# Mutating a minibinder against a Piscirickettsia response regulator

The binder covers a patch of helices, strands and loops where nonpolar and aromatic side chains lie among charged ones. This surface belongs to the response regulator of citrate/malate metabolism from Piscirickettsia.

Target sequence: MKTIIFIESDKDDAKVFQEVFNQSKTIDCKLLIEDNAEEVFQLLSNGVIEVDLLVLDMSQRKINPHCLLKKIKDDLKEDCPYILVMGESIAELSVESAYREGADCYLIKPEITSRYQEIIYHLENYLVEKKQIPAELNLIDQHKNIA

Starting minibinder, 94 residues: MDPELREMLEIVDRAMKAVGKPQEEFRREHRALKRRFERLARRAGVDEELVRFMLRGFDVVESAVLDGRGAPYLPLFNIRWQIERVAEERERRR

All structures and binding outcomes here are computed by a model, not measured. Each candidate is made from, and compared with, the working design, the best so far. Mutated residues always belong to the binder, and the partners they touch belong to the target.

## Glu84 to Asp

Glu84, in the binder's fourth helix, forms a salt bridge with the target's Arg115. How does shortening it change binding?

Prediction: It leaves binding about as is.

Aspartate makes the same bridge, so either acid appears to reach. The working design keeps Glu84.

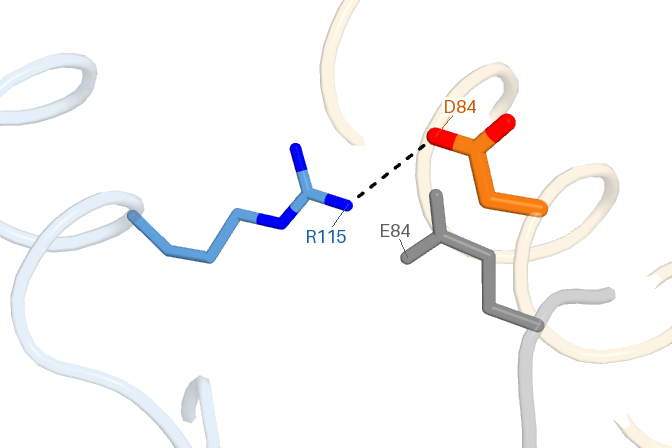
Glu84 to Asp beside Arg115, with the old side chain gray, the new one orange and target residues blue. Only one of the repeated predictions is pictured each time, with dashes for its possible hydrogen bonds; the description keeps to bonds found in a majority of the models.

## Arg69 to His, Phe77 to Tyr, Trp81 to Arg

Loop residue Arg69 pairs with the target's Asp104 but lies near the like-charged Lys73. In helix 4, Phe77 rests on Glu118 and His122, and Trp81 on Pro110, Arg115 and Ile119. How do these mutations alter recognition of the target?

Prediction: Recognition worsens sharply.

The model finds no reliable placement for the binder. Swapping a broad ring for a positive charge beside the target's Arg115 is a plausible cause, though three residues change together.

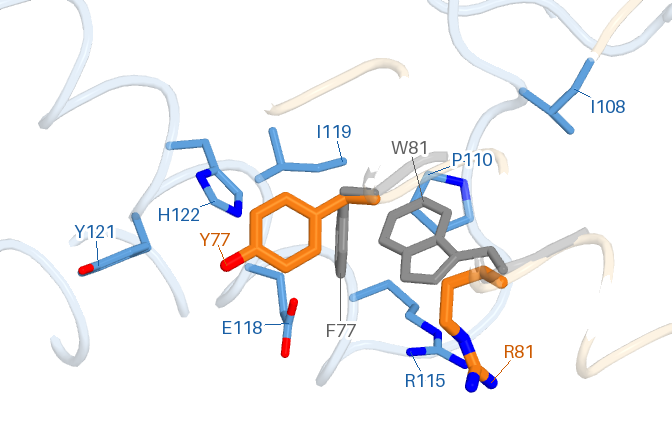
Trp81 to Arg and Phe77 to Tyr, overlaid on the earlier pose near Arg115, Ile119 and His122.

## Glu49 to Val, Arg56 to His

In helix 3, Glu49 touches the target's Ile90 and Ala91, while Arg56 lies against Tyr99 and Glu96, forming a salt bridge with the latter. Is this candidate a poorer binder than the working design?

Prediction: Yes, a much poorer binder.

The pose shifts, with Val49 keeping only Ile90 and His56 only Tyr99. Histidine is shorter and mostly neutral, so the lost bridge may contribute.

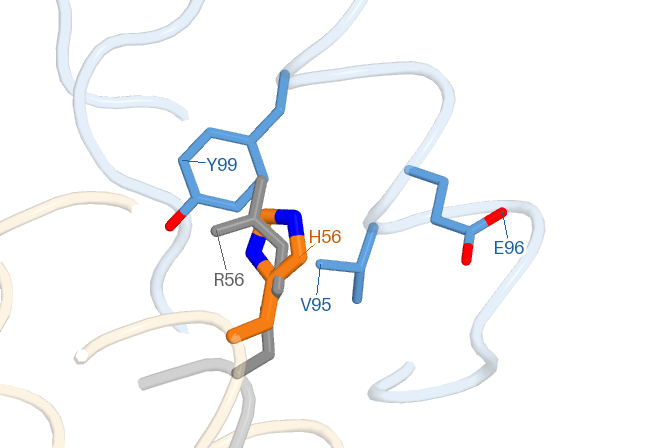
Arg56 to His beside the target's Val95, Glu96 and Tyr99.

## Arg69 to Lys, Ala71 to Met, Arg80 to Lys

Arg69 sits by the target's Asp104 and Lys73, and Ala71, in the same loop, touches Tyr82 and Tyr126. Arg80, in helix 4, has no lasting partner. If the working design acquires these mutations, which way would binding move?

Prediction: Upward, most likely.

In a shifted pose, Met71 reaches the target's Leu53 and Leu123 as well as both tyrosines, and binder Gln82 meets Ile108. Neither lysine makes steady contact, binder Arg85 loses its bridge to Glu111, and Arg56 stops packing against Glu96. Methionine filling a nonpolar recess may outweigh these losses, although it is not tested alone. All three mutations are carried forward.

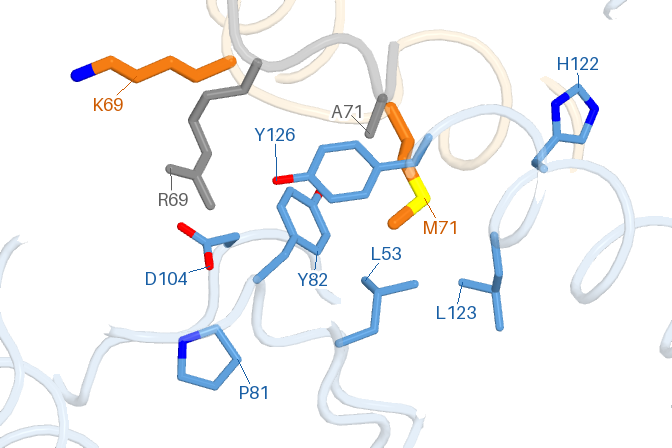
Ala71 to Met and Arg69 to Lys near the target's Leu53, Tyr82, Asp104, Leu123 and Tyr126.

## Leu74 to Ser

Leu74, early in helix 4, nestles against the target's Leu107, Ile119 and His122. What does serine do to affinity?

Prediction: It lowers it greatly.

No dependable pose emerges. This single mutation points directly to position 74, where a small polar side chain probably leaves a hydrophobic patch unfilled.

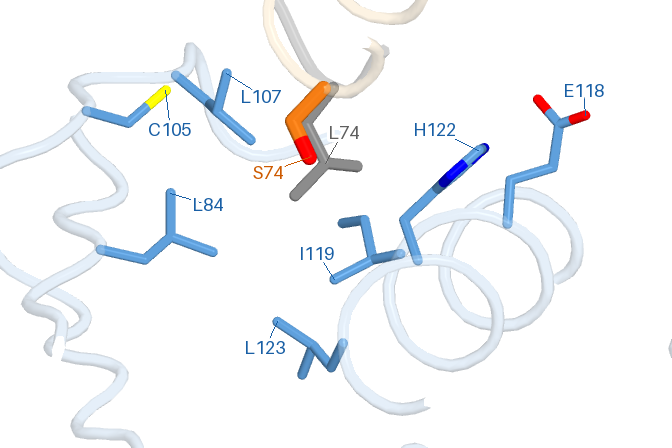
Leu74 to Ser, overlaid on the earlier pose near Leu107, Ile119 and His122.

## Arg85 to Asp

Arg85, in helix 4, now only grazes the target's Ile108, Lys109 and Glu111. How does reversing its charge change binding?

Prediction: It boosts binding.

Asp85 forms a salt bridge with the target's Arg115, which likely favors an acidic neighbor over another arginine. Binder Pro72 gains contact with Gln132, while Leu74 leaves Leu107 and Gln82 loosens from Ile108. Asp85 joins the working design.

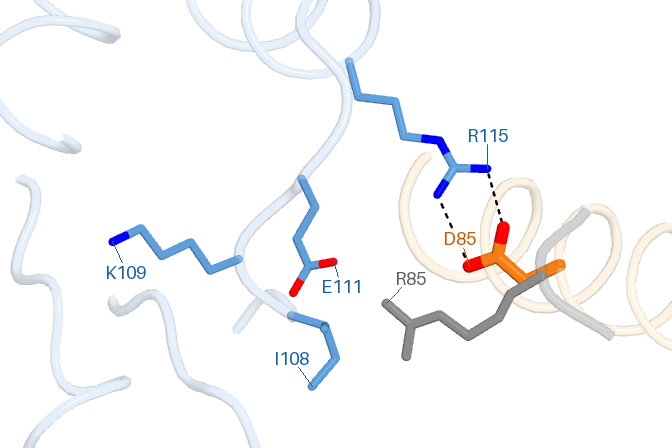
Arg85 to Asp among the target's Ile108, Lys109, Glu111 and Arg115.

## Leu40 to Val, Phe77 to Leu

Leu40, in helix 2, has no steady partner, and Phe77 now leans on the target's His122 alone. How does this pair of mutations alter recognition?

Prediction: Recognition improves.

Leu77 touches both Glu118 and His122, while Val40 stays off the interface. Leucine may fit this spot better than a flat ring, though an indirect effect of valine is possible. Both are carried forward.

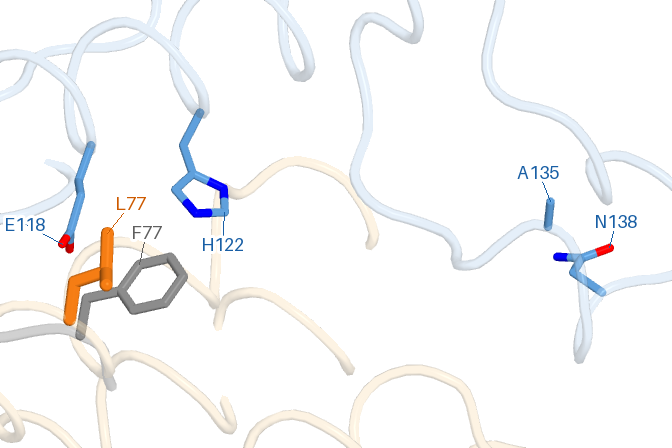
Phe77 to Leu beside the target's Glu118 and His122.

## Lys21 to Tyr, Glu49 to Tyr, Arg56 to Lys

Loop residue Lys21 makes no regular contact. Glu49 rests on the target's Ile90, and Arg56 meets Tyr99 and bridges to Glu96. Is this candidate a poorer binder?

Prediction: Yes, a poorer binder.

Tyr21 finds no partner, Tyr49 only brushes Ile90, and Lys56 retains just Tyr99. Like histidine, lysine loses the bridge, suggesting that arginine's reach and shape matter as well as its charge.

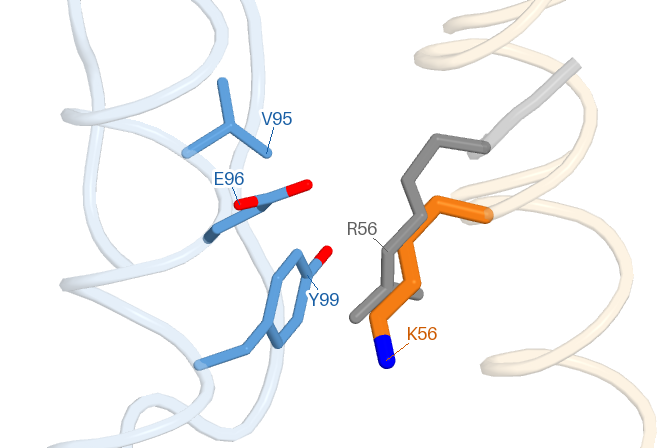
Arg56 to Lys beside the target's Val95, Glu96 and Tyr99.

## Gly20 to Leu, Trp81 to Glu

Gly20, in helix 1, has no steady contact. Trp81 lies against the target's Arg115, Glu118 and Ile119, with a backbone hydrogen bond to Arg115 and another hydrogen bond to Glu118. Which way would these mutations move binding?

Prediction: Far downward, most likely.

The binder cannot be placed with confidence. Glutamate lacks tryptophan's broad surface and may repel the target's Glu118, although Leu20 could also contribute.

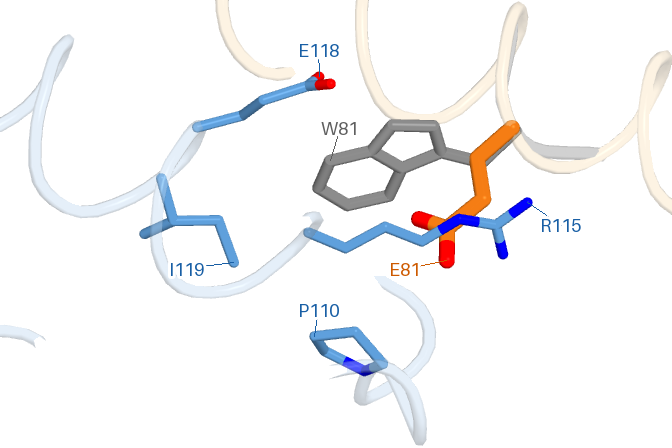
Trp81 to Glu, overlaid on the earlier pose near Arg115, Glu118 and Ile119.

## Glu49 to Leu, Trp81 to Glu, Gln82 to Phe

Glu49 touches the target's Ile90, Trp81 spans Arg115, Glu118 and Ile119, and neighboring Gln82 skims Ile108. What do these mutations do to affinity?

Prediction: They lower it steeply.

Again no convincing pose appears. Glu81 is shared with the previous candidate, which strengthens the suspicion that the ring matters. The added nonpolar side chains do not compensate.

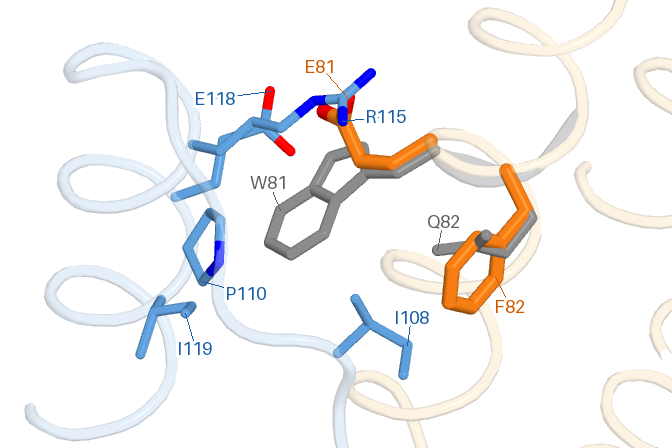
Trp81 to Glu and Gln82 to Phe, overlaid on the earlier pose near Ile108, Arg115 and Ile119.

## Gly70 to Ile, Met71 to Ala, Tyr73 to His

In the loop, Gly70 grazes the target's Tyr82, Tyr126 and Gln132, while Met71 sits against Tyr82, Leu123 and Tyr126. Tyr73, in helix 4, meets His122 and Gln132. How do these mutations change binding?

Prediction: They erode binding.

Ile70 and Ala71 both settle on Tyr126 alone. His73 hydrogen-bonds to His122 but loses Gln132. Elsewhere, binder Arg52 gains a bridge to Glu92 and Leu74 leaves the target's Leu84. The new polar links apparently cannot replace the lost packing.

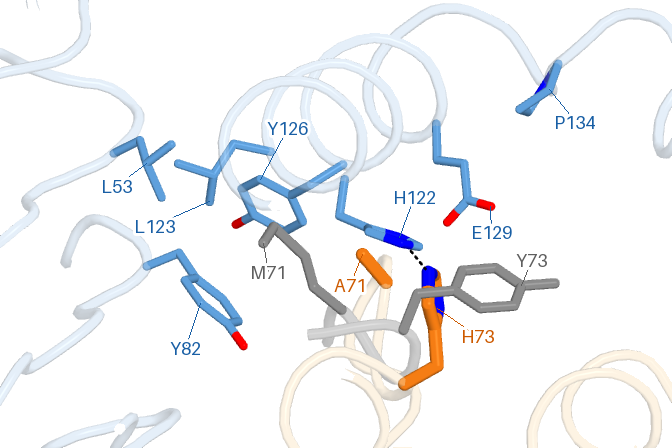
Met71 to Ala and Tyr73 to His near the target's Tyr82, His122, Leu123 and Tyr126.

## Leu50 to Phe, Pro75 to Leu, Leu77 to Ile

Leu50, in helix 3, touches the target's Ile90. In helix 4, Pro75 meets Cys105, and Leu77 meets Glu118 and His122. How do these mutations alter recognition?

Prediction: Recognition worsens.

All three replacements keep the same partners. Binder Leu74 trades Leu84 for Leu107, Glu49 gains Ala91, and Arg52 bridges to Glu92. These contacts do not explain the decline.

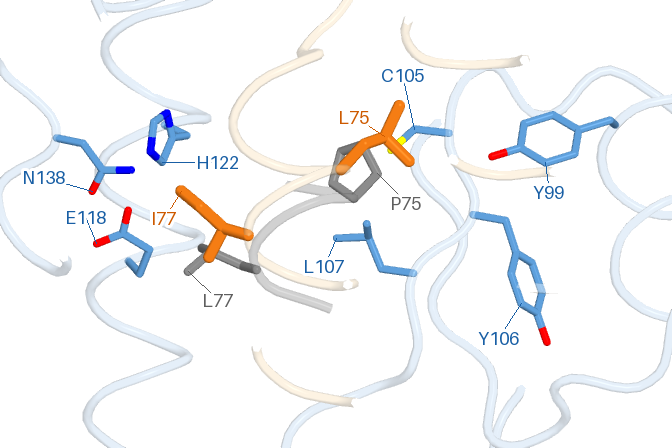
Leu77 to Ile and Pro75 to Leu near the target's Cys105, Glu118 and His122.

## Met71 to Leu, Leu77 to Thr, Asn78 to Phe

Met71 contacts the target's Tyr82, Leu123 and Tyr126, and Leu77 contacts Glu118 and His122. Asn78, in helix 4, rests on Leu107 and hydrogen-bonds to the backbone of Ile108. Is this candidate a poorer binder?

Prediction: Yes, far poorer.

The binder lands elsewhere on the target, with Leu71 on Glu39, Val40 and Leu43, Thr77 brushing Leu32, and Phe78 on Thr3, Leu32, Ile49 and Glu50. Phenylalanine cannot make asparagine's side-chain hydrogen bond, one possible reason for leaving the original site.

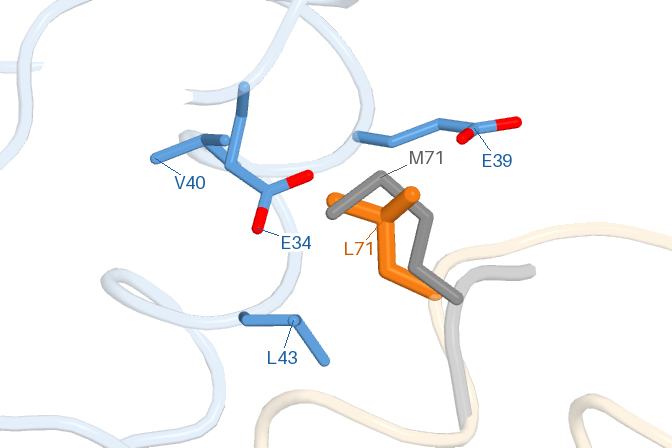
Met71 to Leu near the target's Glu39, Val40 and Leu43, with the old binder overlaid on the new pose.

## Lys69 to Arg, Tyr73 to Trp, Leu74 to Lys

Lys69 lightly touches the target's Tyr82 and Tyr126, Tyr73 lies on His122 and Gln132, and Leu74 on Leu84. Which way would these mutations move binding?

Prediction: Sharply downward, most likely.

The model settles on no reliable arrangement. Lys74 would put a charge against a nonpolar surface, an explanation consistent with the serine result.

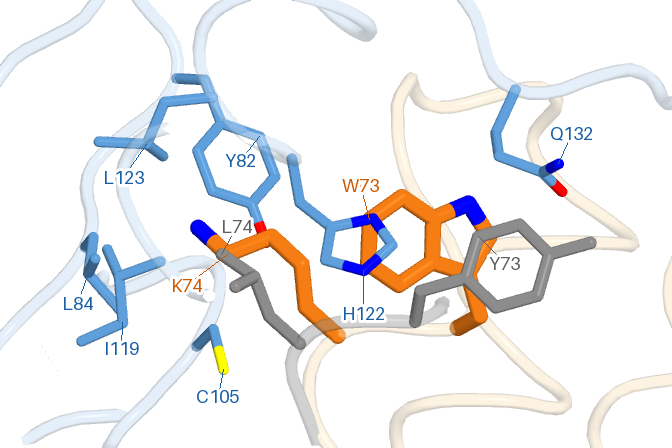
Leu74 to Lys and Tyr73 to Trp, overlaid on the earlier pose near Leu84, His122 and Gln132.

## Tyr73 to Phe, Leu74 to Lys, Gln82 to Ala

Tyr73 contacts the target's His122 and Gln132, Leu74 contacts Leu84, and Gln82 just reaches Ile108. What do these mutations do to affinity?

Prediction: They lower it greatly.

The placement is again uncertain. The changes at 73 and 82 are chemically mild, leaving the recurring Lys74 as the likeliest cause.

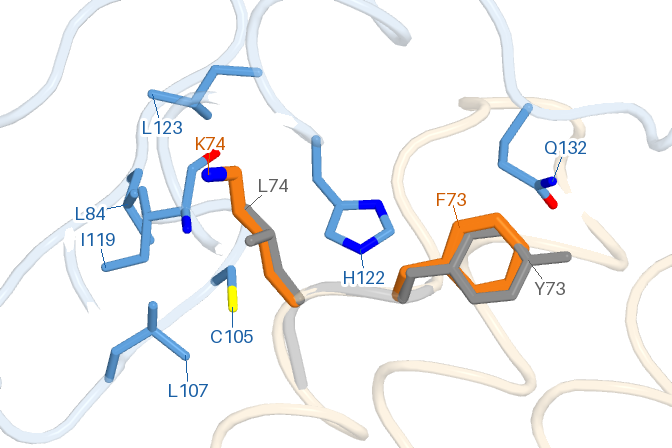
Tyr73 to Phe and Leu74 to Lys, overlaid on the earlier pose near Leu84, His122 and Gln132.

## Phe53 to Glu, Trp81 to Arg

Phe53, in helix 3, sits among the target's Ile90, Val95, Tyr106 and Ile108, while Trp81 covers Arg115, Glu118 and Ile119. How do these mutations change binding?

Prediction: They erode binding severely.

No trustworthy pose remains. Each mutation replaces a well-packed aromatic ring with a charge that is costly to bury, so either could be responsible.

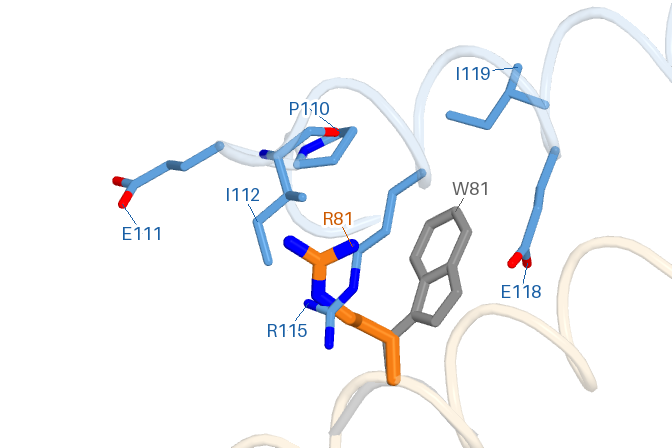
Trp81 to Arg, overlaid on the earlier pose near Arg115, Glu118 and Ile119.

## Phe53 to Leu, Leu77 to Asn

Phe53 touches the target's Ile90, Val95, Tyr106 and Ile108, and Leu77 touches Glu118 and His122. How do these mutations alter recognition?

Prediction: Recognition worsens.

Binder Leu53 loses Ile90, and Asn77 trades its packing for a hydrogen bond to His122. As the pose shifts, Met71 and Leu74 gain His122 and Leu74 gains Leu107, but Arg56 packs less on Glu96 and Asn78 loses its bond to Ile108. Reduced nonpolar coverage at either mutated position may be the cause.

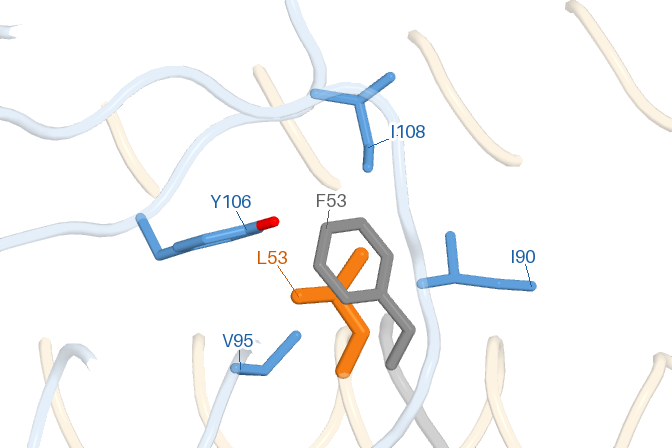
Phe53 to Leu among the target's Ile90, Val95, Tyr106 and Ile108.

## Gly20 to Met

Gly20, in helix 1, has no lasting partner on the target. Is the methionine candidate a poorer binder?

Prediction: No, a roughly equivalent binder.

Met20 makes no steady contact either. This tolerance for bulk suggests that Glu81 was the larger problem when paired with Leu20. Gly20 stays.

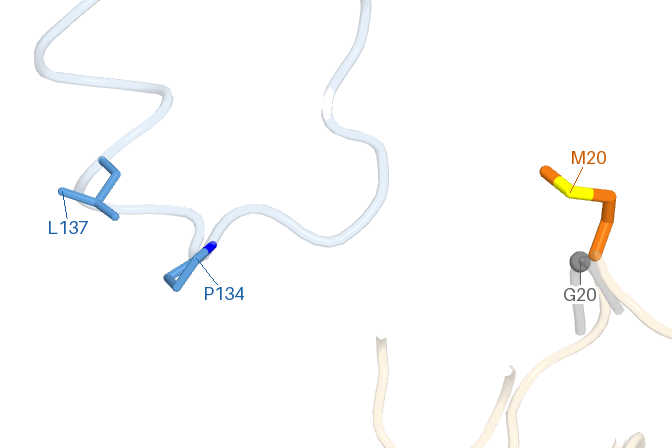
Gly20 to Met with the target's Pro134 and Leu137.

## The final design and what the target favors

The best design carries Leu40 to Val, Arg69 to Lys, Ala71 to Met, Phe77 to Leu, Arg80 to Lys and Arg85 to Asp. It is predicted to bind far better than the starting design, with a confidently modelled interface.

Final sequence: MDPELREMLEIVDRAMKAVGKPQEEFRREHRALKRRFERVARRAGVDEELVRFMLRGFDVVESAVLDGKGMPYLPLLNIKWQIEDVAEERERRR

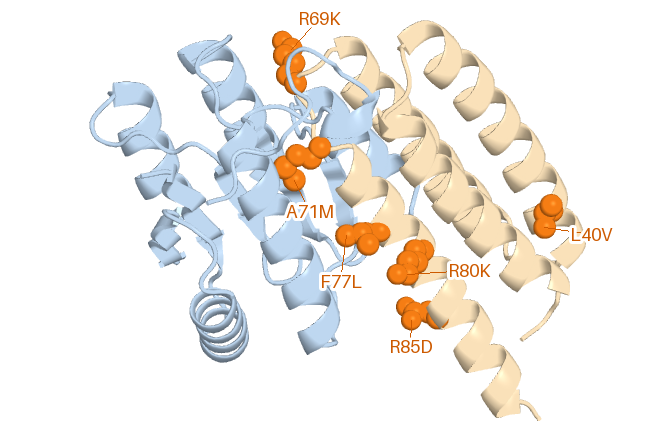
The final complex, with the target pale blue, the binder pale orange and side chains that differ from the start as orange spheres.

The predictions favor a nonpolar core: binder Phe53 among the target's Ile90, Val95, Tyr106 and Ile108, Met71 against Tyr82, Leu123 and Tyr126, Leu74 on Leu84, Leu77 on Glu118 and His122, and Trp81 across Arg115, Glu118 and Ile119. Around it, they favor arginine at binder position 56 for the target's Glu96, asparagine at 78 for the backbone of Ile108, and acids at 84 and 85 for Arg115.

They disfavor charges at binder positions 53, 74 and 81, and small polar residues at 74 and probably 77. The evidence is most direct for Leu74 and Asp85, each tested by a single mutation, while the other preferences rest mainly on contacts and combined changes.